User: An exposed methionine sits in a helix at one edge of the binding site on this target, a response regulator receiver from Candidatus Shapirobacteria. How does this nanobody engage it?

The target sequence is: MVTKQRILVVDDDSGVLEAIKIILVDSGFKVKTIMRADEFEKVMTSFRPDLVMLDIWMPKISGEELCRKIKGNDDLKKIPVVLLSASNRTEKISKKCKADDYLTKPFDMEDLIETVKRNLLPFPVLKV

The starting nanobody is: EVQLVESGGGVVQPGGSLRLSCAASGFTFSDNNMYWYRQAAGIERELIASIYNDGGTIYVKSVKGRFTISRDNSENTMYLQMNSLRAEDTGLYYCAKLAYSDYYRDYDRSNLILYWGQGTLVTVSS

Predicted complex (target, then binder):
Amino acid sequence: MVTKQRILVVDDDSGVLEAIKIILVDSGFKVKTIMRADEFEKVMTSFRPDLVMLDIWMPKISGEELCRKIKGNDDLKKIPVVLLSASNRTEKISKKCKADDYLTKPFDMEDLIETVKRNLLPFPVLKV
Amino acid sequence: EVQLVESGGGVVQPGGSLRLSCAASGFTFSDNNMYWYRQAAGIERELIASIYNDGGTIYVKSVKGRFTISRDNSENTMYLQMNSLRAEDTGLYYCAKLAYSDYYRDYDRSNLILYWGQGTLVTVSS
Repeated sequence: MVTKQRILVVDDDSGVLEAIKIILVDSGFKVKTIMRADEFEKVMTSFRPDLVMLDIWMPKISGEELCRKIKGNDDLKKIPVVLLSASNRTEKISKKCKADDYLTKPFDMEDLIETVKRNLLPFPVLKV
Repeated sequence: EVQLVESGGGVVQPGGSLRLSCAASGFTFSDNNMYWYRQAAGIERELIASIYNDGGTIYVKSVKGRFTISRDNSENTMYLQMNSLRAEDTGLYYCAKLAYSDYYRDYDRSNLILYWGQGTLVTVSS
């Protein structure tokens, strides 16, 4: 039996956050969602996510900026970061901030789930 | 009181079409994401489609291109148009909405509680 892995999702769109939470909880993850970047540091400490999903466009602080904060911090840089965006420039932005992956909106449920799972590679693989 | 009532299920041949409806009451429909789940015999309910309050949609790939989720906020009704039906689409179809989630305060248990309808049966057989 494997302890559920923890996913933090940061996006200013409450509808998107709800849908992502439902999809990922149904897939066996613990999910925390926040709408504001100013909650980020508190939640990183209290929730201690195994993966962070960041929307690029948010008020005040972009997801690119939060990604750089994570990757520039020796205690946090090993946490996988996945960027979310409707932009075809997401791949380029992902490389600049050293994000581990990206997911372009709109996405199917499987694309979301697969992106999360492949970035949590320490996740045990069950033999059939 | 929140009520979700599914309708439109029935028996069809493979390749056929059905349109499911979910009549909603007891909440502000236009403020809520809505979801379709299905349950085949002996299997857990699976989420197959979602529609945001602003009309955006997410599907599982097995139904994408064949099923279309939509909503009419003036009628408090969500729909699922199912085309090119296959035997594996057989099951009980439920509409759902989020009843409670402490997305921002209590994450220890992933407290997702959904309201469900009673389901409408879809049978695809030759």

Advisor: That methionine, target M109, is surrounded by binder L47, I58 and V60. Nearby, binder K61 and K64 form salt bridges with target D111 and D108, respectively. CDR1 lies against the target helix bearing G15, E18 and I22, while CDR3 reaches the strand around target K32. Numbering runs sequentially along each chain, not by an antibody scheme. All structures and shifts in binding here come from computation, not experiment.

User: Taking the best design so far as the parent at each step, what does N33I do?

Advisor: Predicted affinity falls sharply. In CDR1, N33 rests against target G15 and E18, hydrogen bonding to the glycine's backbone and to the glutamate. Isoleucine is branched and nonpolar, which probably suits this close, polar spot poorly. The variant has no reliable modelled placement, so its own contacts are unknown. N33 stays.

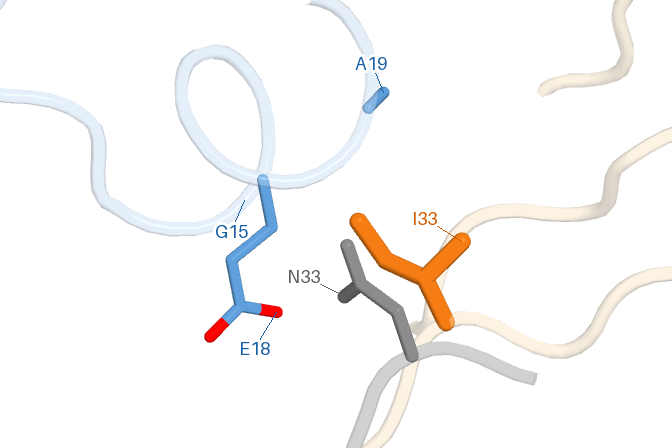
N33I is shown near target G15, E18 and A19, with the old side chain gray, the new one orange and target residues blue. Only one of the repeated predictions is pictured each time, with dashes for its possible hydrogen bonds; the text counts only contacts that most of the models share.

User: What about Y59F in CDR2?

Advisor: Predicted affinity is essentially unchanged. Binder Y59 hydrogen bonds to target M109 backbone to backbone, and phenylalanine does the same. The hydroxyl plays no part in that bond, which likely explains why it is dispensable. The parent keeps Y59.

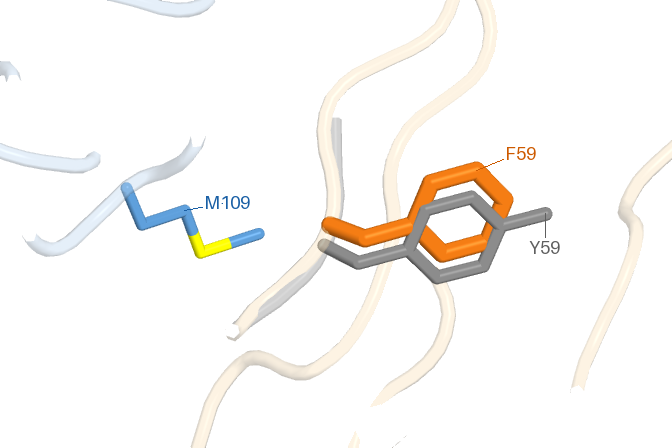
Y59F is shown beside target M109.

User: And S50W, in the same loop?

Advisor: It is predicted to weaken binding greatly. Binder S50 only grazes target M109, and the tryptophan variant cannot be placed with confidence. A light contact need not mean spare room, and the large indole probably crowds the interface. Serine is retained.

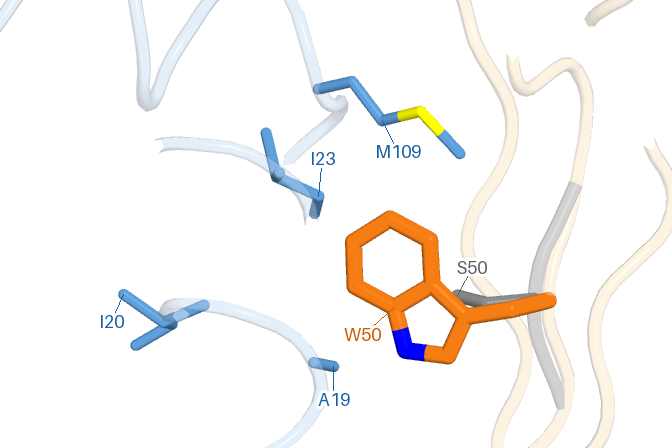
S50W is overlaid on the parent's pose, with target A19, I20, I23 and M109.

User: How does N33Q fare?

Advisor: This variant is predicted to bind far more weakly. Glutamine keeps the amide that asparagine presents to target G15 and E18, but carries it one carbon farther out. No dependable pose emerges, which suggests that reach matters here as well as polarity. The parent is unchanged.

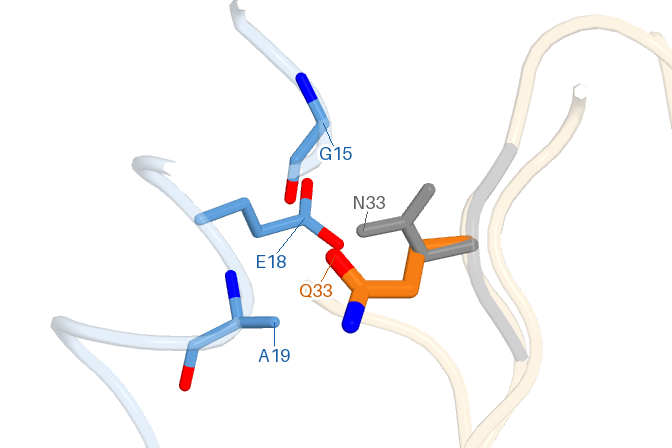
N33Q is overlaid on the parent's pose, with target G15, E18 and A19.

User: What happens with N33H?

Advisor: Predicted affinity decreases steeply. Histidine can form hydrogen bonds, but its ring may be too bulky for the place asparagine occupies against target G15. That is an inference, since this complex is also too uncertain to read, but a snug fit would account for isoleucine, glutamine and histidine alike. N33 remains.

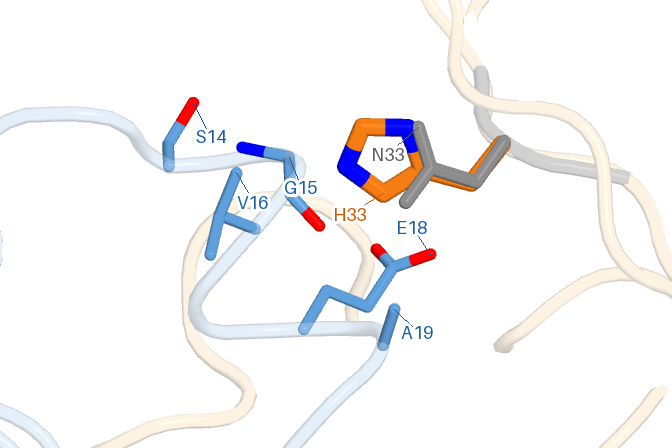
N33H is overlaid on the parent's pose, with target S14, G15, V16, E18 and A19.

User: What do Y103I and Y104F do together in CDR3?

Advisor: They are predicted to boost binding greatly. Before, binder Y103 lay against target E18 and T33 and hydrogen bonded to the E18 backbone, while binder Y104 touched target I34 and M35. Now the backbones of I103 and F104 hydrogen bond to target T33 and K32, respectively.

Further along the loop, binder R105 gains a backbone hydrogen bond to target K21, and binder D106 settles against target K30 and forms a salt bridge with K32. The loop appears to reseat along the target's strand, though this step cannot say which substitution is responsible. Both carry forward into the new parent.

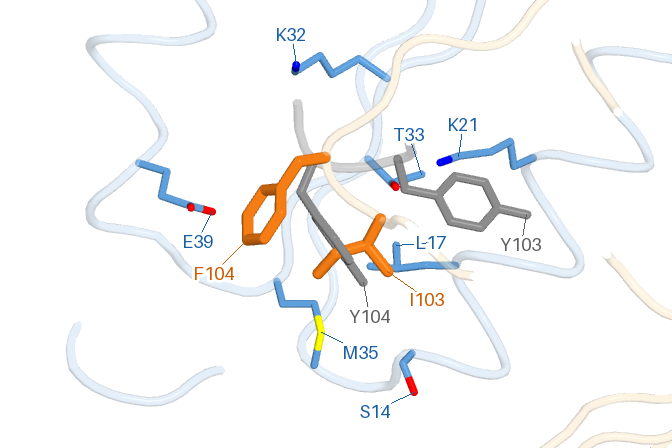
Y103I and Y104F are shown with target S14, L17, K21, K32, T33, M35 and E39.

User: And S101P combined with L112S?

Advisor: The pair is predicted to diminish binding severely. In the parent's CDR3, S101 has no consistent target contact, while L112 covers target I22 and V25. Serine would give up that hydrophobic cover, and proline could distort the loop. With no trustworthy pose and both changed at once, neither can be singled out, and neither is kept.

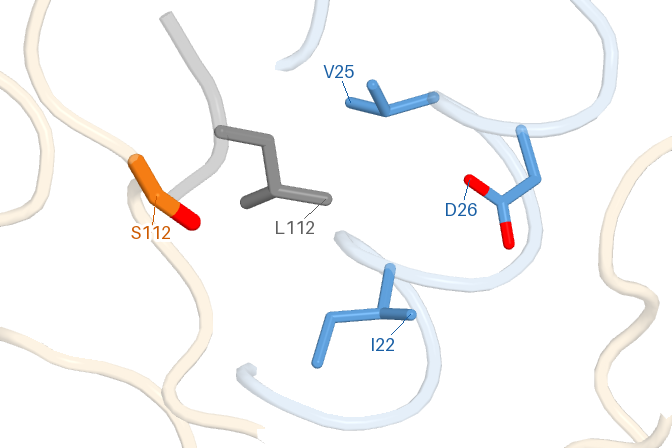
L112S is overlaid on the parent's pose, with target I22, V25 and D26.

User: What does D54E do in CDR2?

Advisor: Predicted affinity rises. Binder D54 sits near target D13, a like charge, and so does E54. The longer side chain might ease the repulsion, but the local contacts do not explain the gain.

Over in CDR3, binder S101 gains a hydrogen bond to target K21, binder L112 also meets K21, and binder R109 meets target V25. The backbone bonds from binder I103 and R105 disappear, as does a contact between binder D108 and target K30. E54 joins the parent.

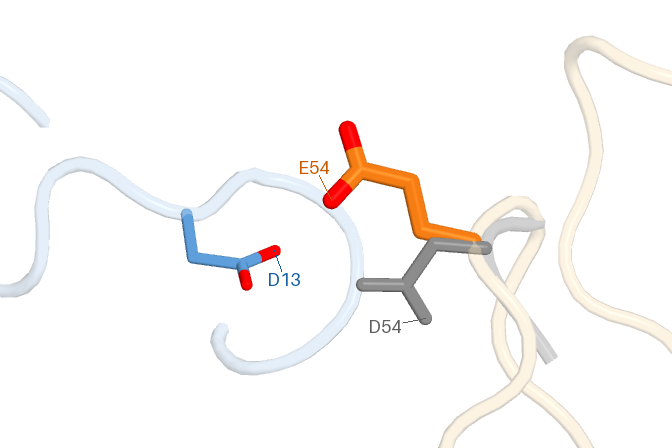
D54E is shown beside target D13.

User: How about Y35R with Y107E?

Advisor: Predicted affinity falls a long way. Binder Y35, in CDR1, hydrogen bonds to target E18 and leans on I22. Binder Y107, in CDR3, lies against target K21 and pairs with the backbone of V31. The new charges might look complementary to E18 and K21, yet the variant finds no convincing pose. Lost aromatic packing or poorly accommodated charge at either position could be the cause. Both tyrosines stay.

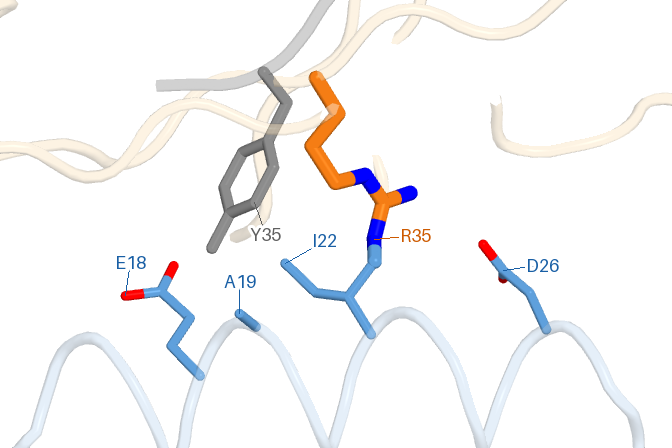
Y35R is shown with target E18, A19, I22 and D26.

User: What is the effect of Y52M?

Advisor: It is predicted to strengthen binding. In CDR2, Y52 contacts target G15, V16 and A19, whereas methionine touches just G15 and V16. A flexible, nonpolar chain may fit this patch of small residues better than a rigid ring, although the contacts alone do not show why. M52 is carried forward.

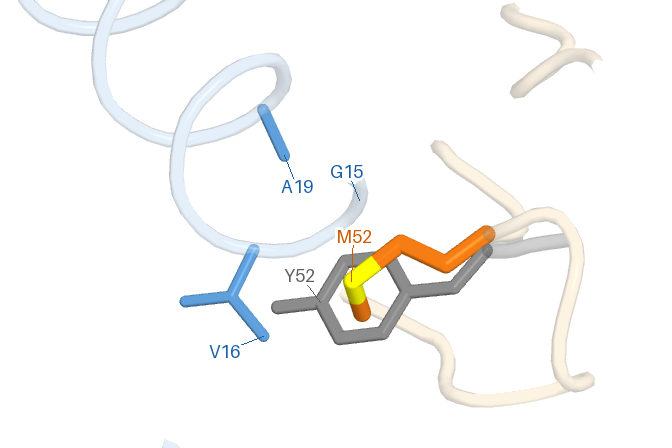
Y52M is shown with target G15, V16 and A19.

User: And L98Y, near the start of CDR3?

Advisor: The variant is predicted to bind more weakly. Binder L98 rests on target E18, while tyrosine shifts to I22. The backbones of binder D102 and I103 gain hydrogen bonds to target K21, and I103 meets target E18. However, binder S101 loses its bond to K21, and binder R109 loses its bond to the backbone of target D26. The larger ring seems to push the loop into a less favorable arrangement, so L98 stays.

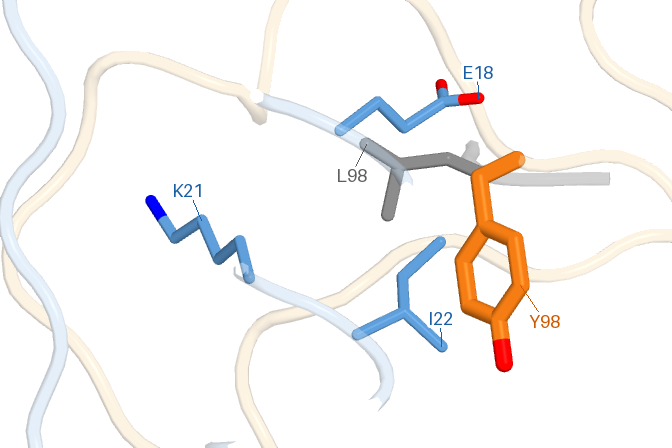
L98Y is shown with target E18, K21 and I22.

User: What if F104Y puts that tyrosine back?

Advisor: Predicted affinity holds about level. Either residue makes the same backbone hydrogen bond to target K32. This suggests that the earlier paired gain owed more to replacing binder Y103, although the parent has changed since then. F104 is kept.

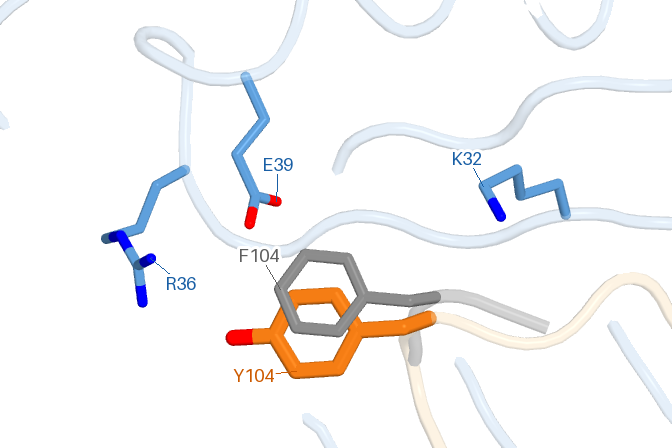
F104Y is shown with target K32, R36 and E39.

User: What does D106E do?

Advisor: It is predicted to leave binding much as it is. Glutamate still lies against target K30 and F47 but lacks aspartate's salt bridge to K32. That bridge may contribute little, as is common for ion pairs exposed to water. The parent retains D106.

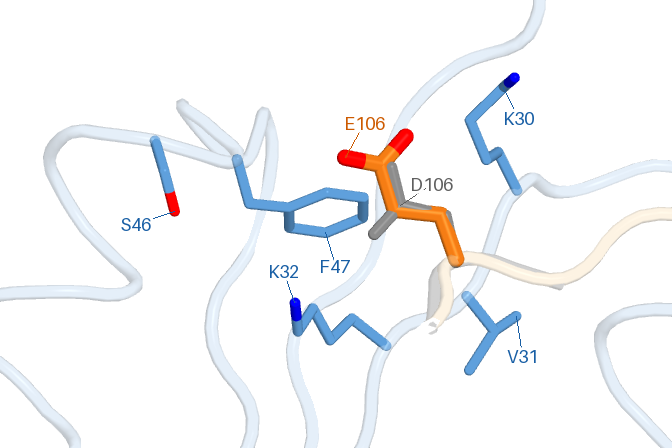
D106E is shown with target K30, V31, K32, S46 and F47.

User: How does Y35N compare with the parent?

Advisor: Predicted affinity hardly moves. Asparagine only brushes target I22 and lacks the tyrosine's hydrogen bond to target E18, and binder N33 loses its bond to E18 too. Those bonds therefore look dispensable, so the sensitivity at binder position 33 more likely reflects its fit against target G15. Losing the Y35 ring also seems insufficient to explain the result of Y35R with Y107E. Y35 stays.

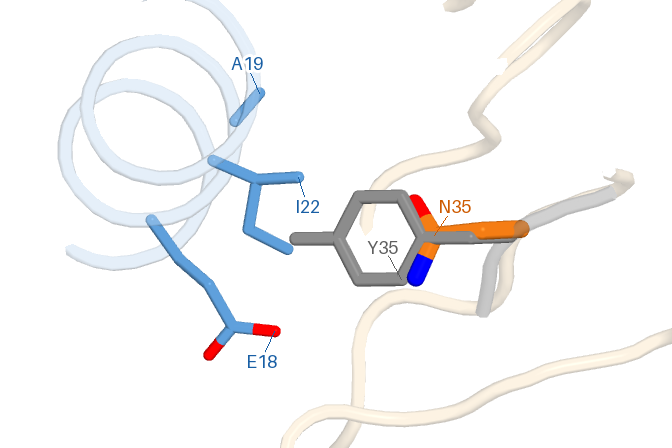
Y35N is shown with target E18, A19 and I22.

User: And I103T?

Advisor: The variant is predicted to bind about as tightly as the parent. Binder I103 now only skims target K32 and T33, and threonine skims T33. With so little contact, either a polar or a nonpolar branched side chain seems acceptable. I103 is retained.

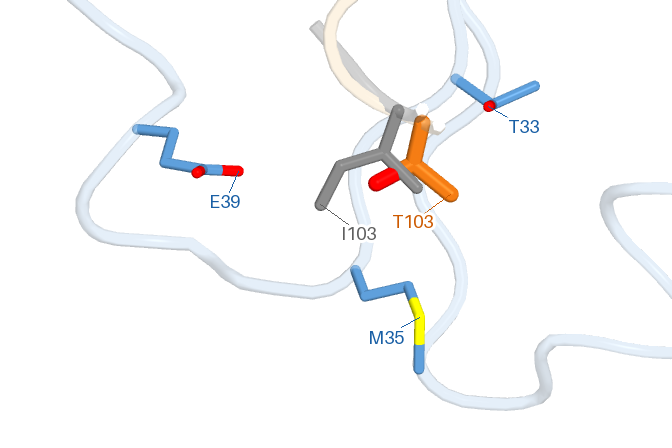
I103T is shown with target T33, M35 and E39.

User: Which design comes out best overall?

Advisor: The one carrying Y52M, D54E, Y103I and Y104F. It is predicted to bind far more tightly than the starting nanobody, and its interface is modelled with confidence.

Its sequence is: EVQLVESGGGVVQPGGSLRLSCAASGFTFSDNNMYWYRQAAGIERELIASIMNEGGTIYVKSVKGRFTISRDNSENTMYLQMNSLRAEDTGLYYCAKLAYSDIFRDYDRSNLILYWGQGTLVTVSS

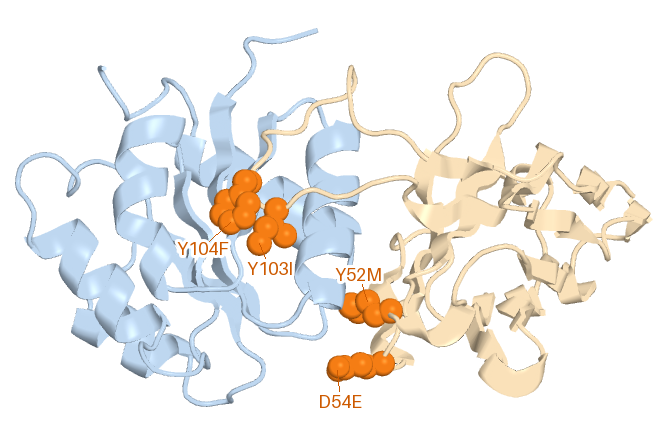
The whole final complex is shown with the target pale blue, the binder pale orange and side chains that differ from the start as orange spheres.

User: So what does this target want from a binder?

Advisor: Against the target helix bearing G15 and V16, the predictions favor a close fit: asparagine at binder position 33, methionine over tyrosine at 52, and leucine over tyrosine at 98. At nearby binder position 54, they prefer glutamate to aspartate.

Around target M109, they favor a small residue at binder position 50. The modelled interface there also uses the binder's hydrophobic L47, I58 and V60, its backbone at 59, and K61 and K64 facing target aspartates, though of these only position 59 is varied.

In CDR3, the predictions favor a loop whose backbone at 104 and 107 bonds to the target's strand, apparently helped by a residue smaller than tyrosine at 103, with L112 covering target I22 and V25. Binder positions 59, 104 and 106 tolerate conservative substitutions, and 35 accepts asparagine. The predictions argue against added bulk at 33, 50 or 98, isoleucine at 33, and the pairs S101P with L112S and Y35R with Y107E.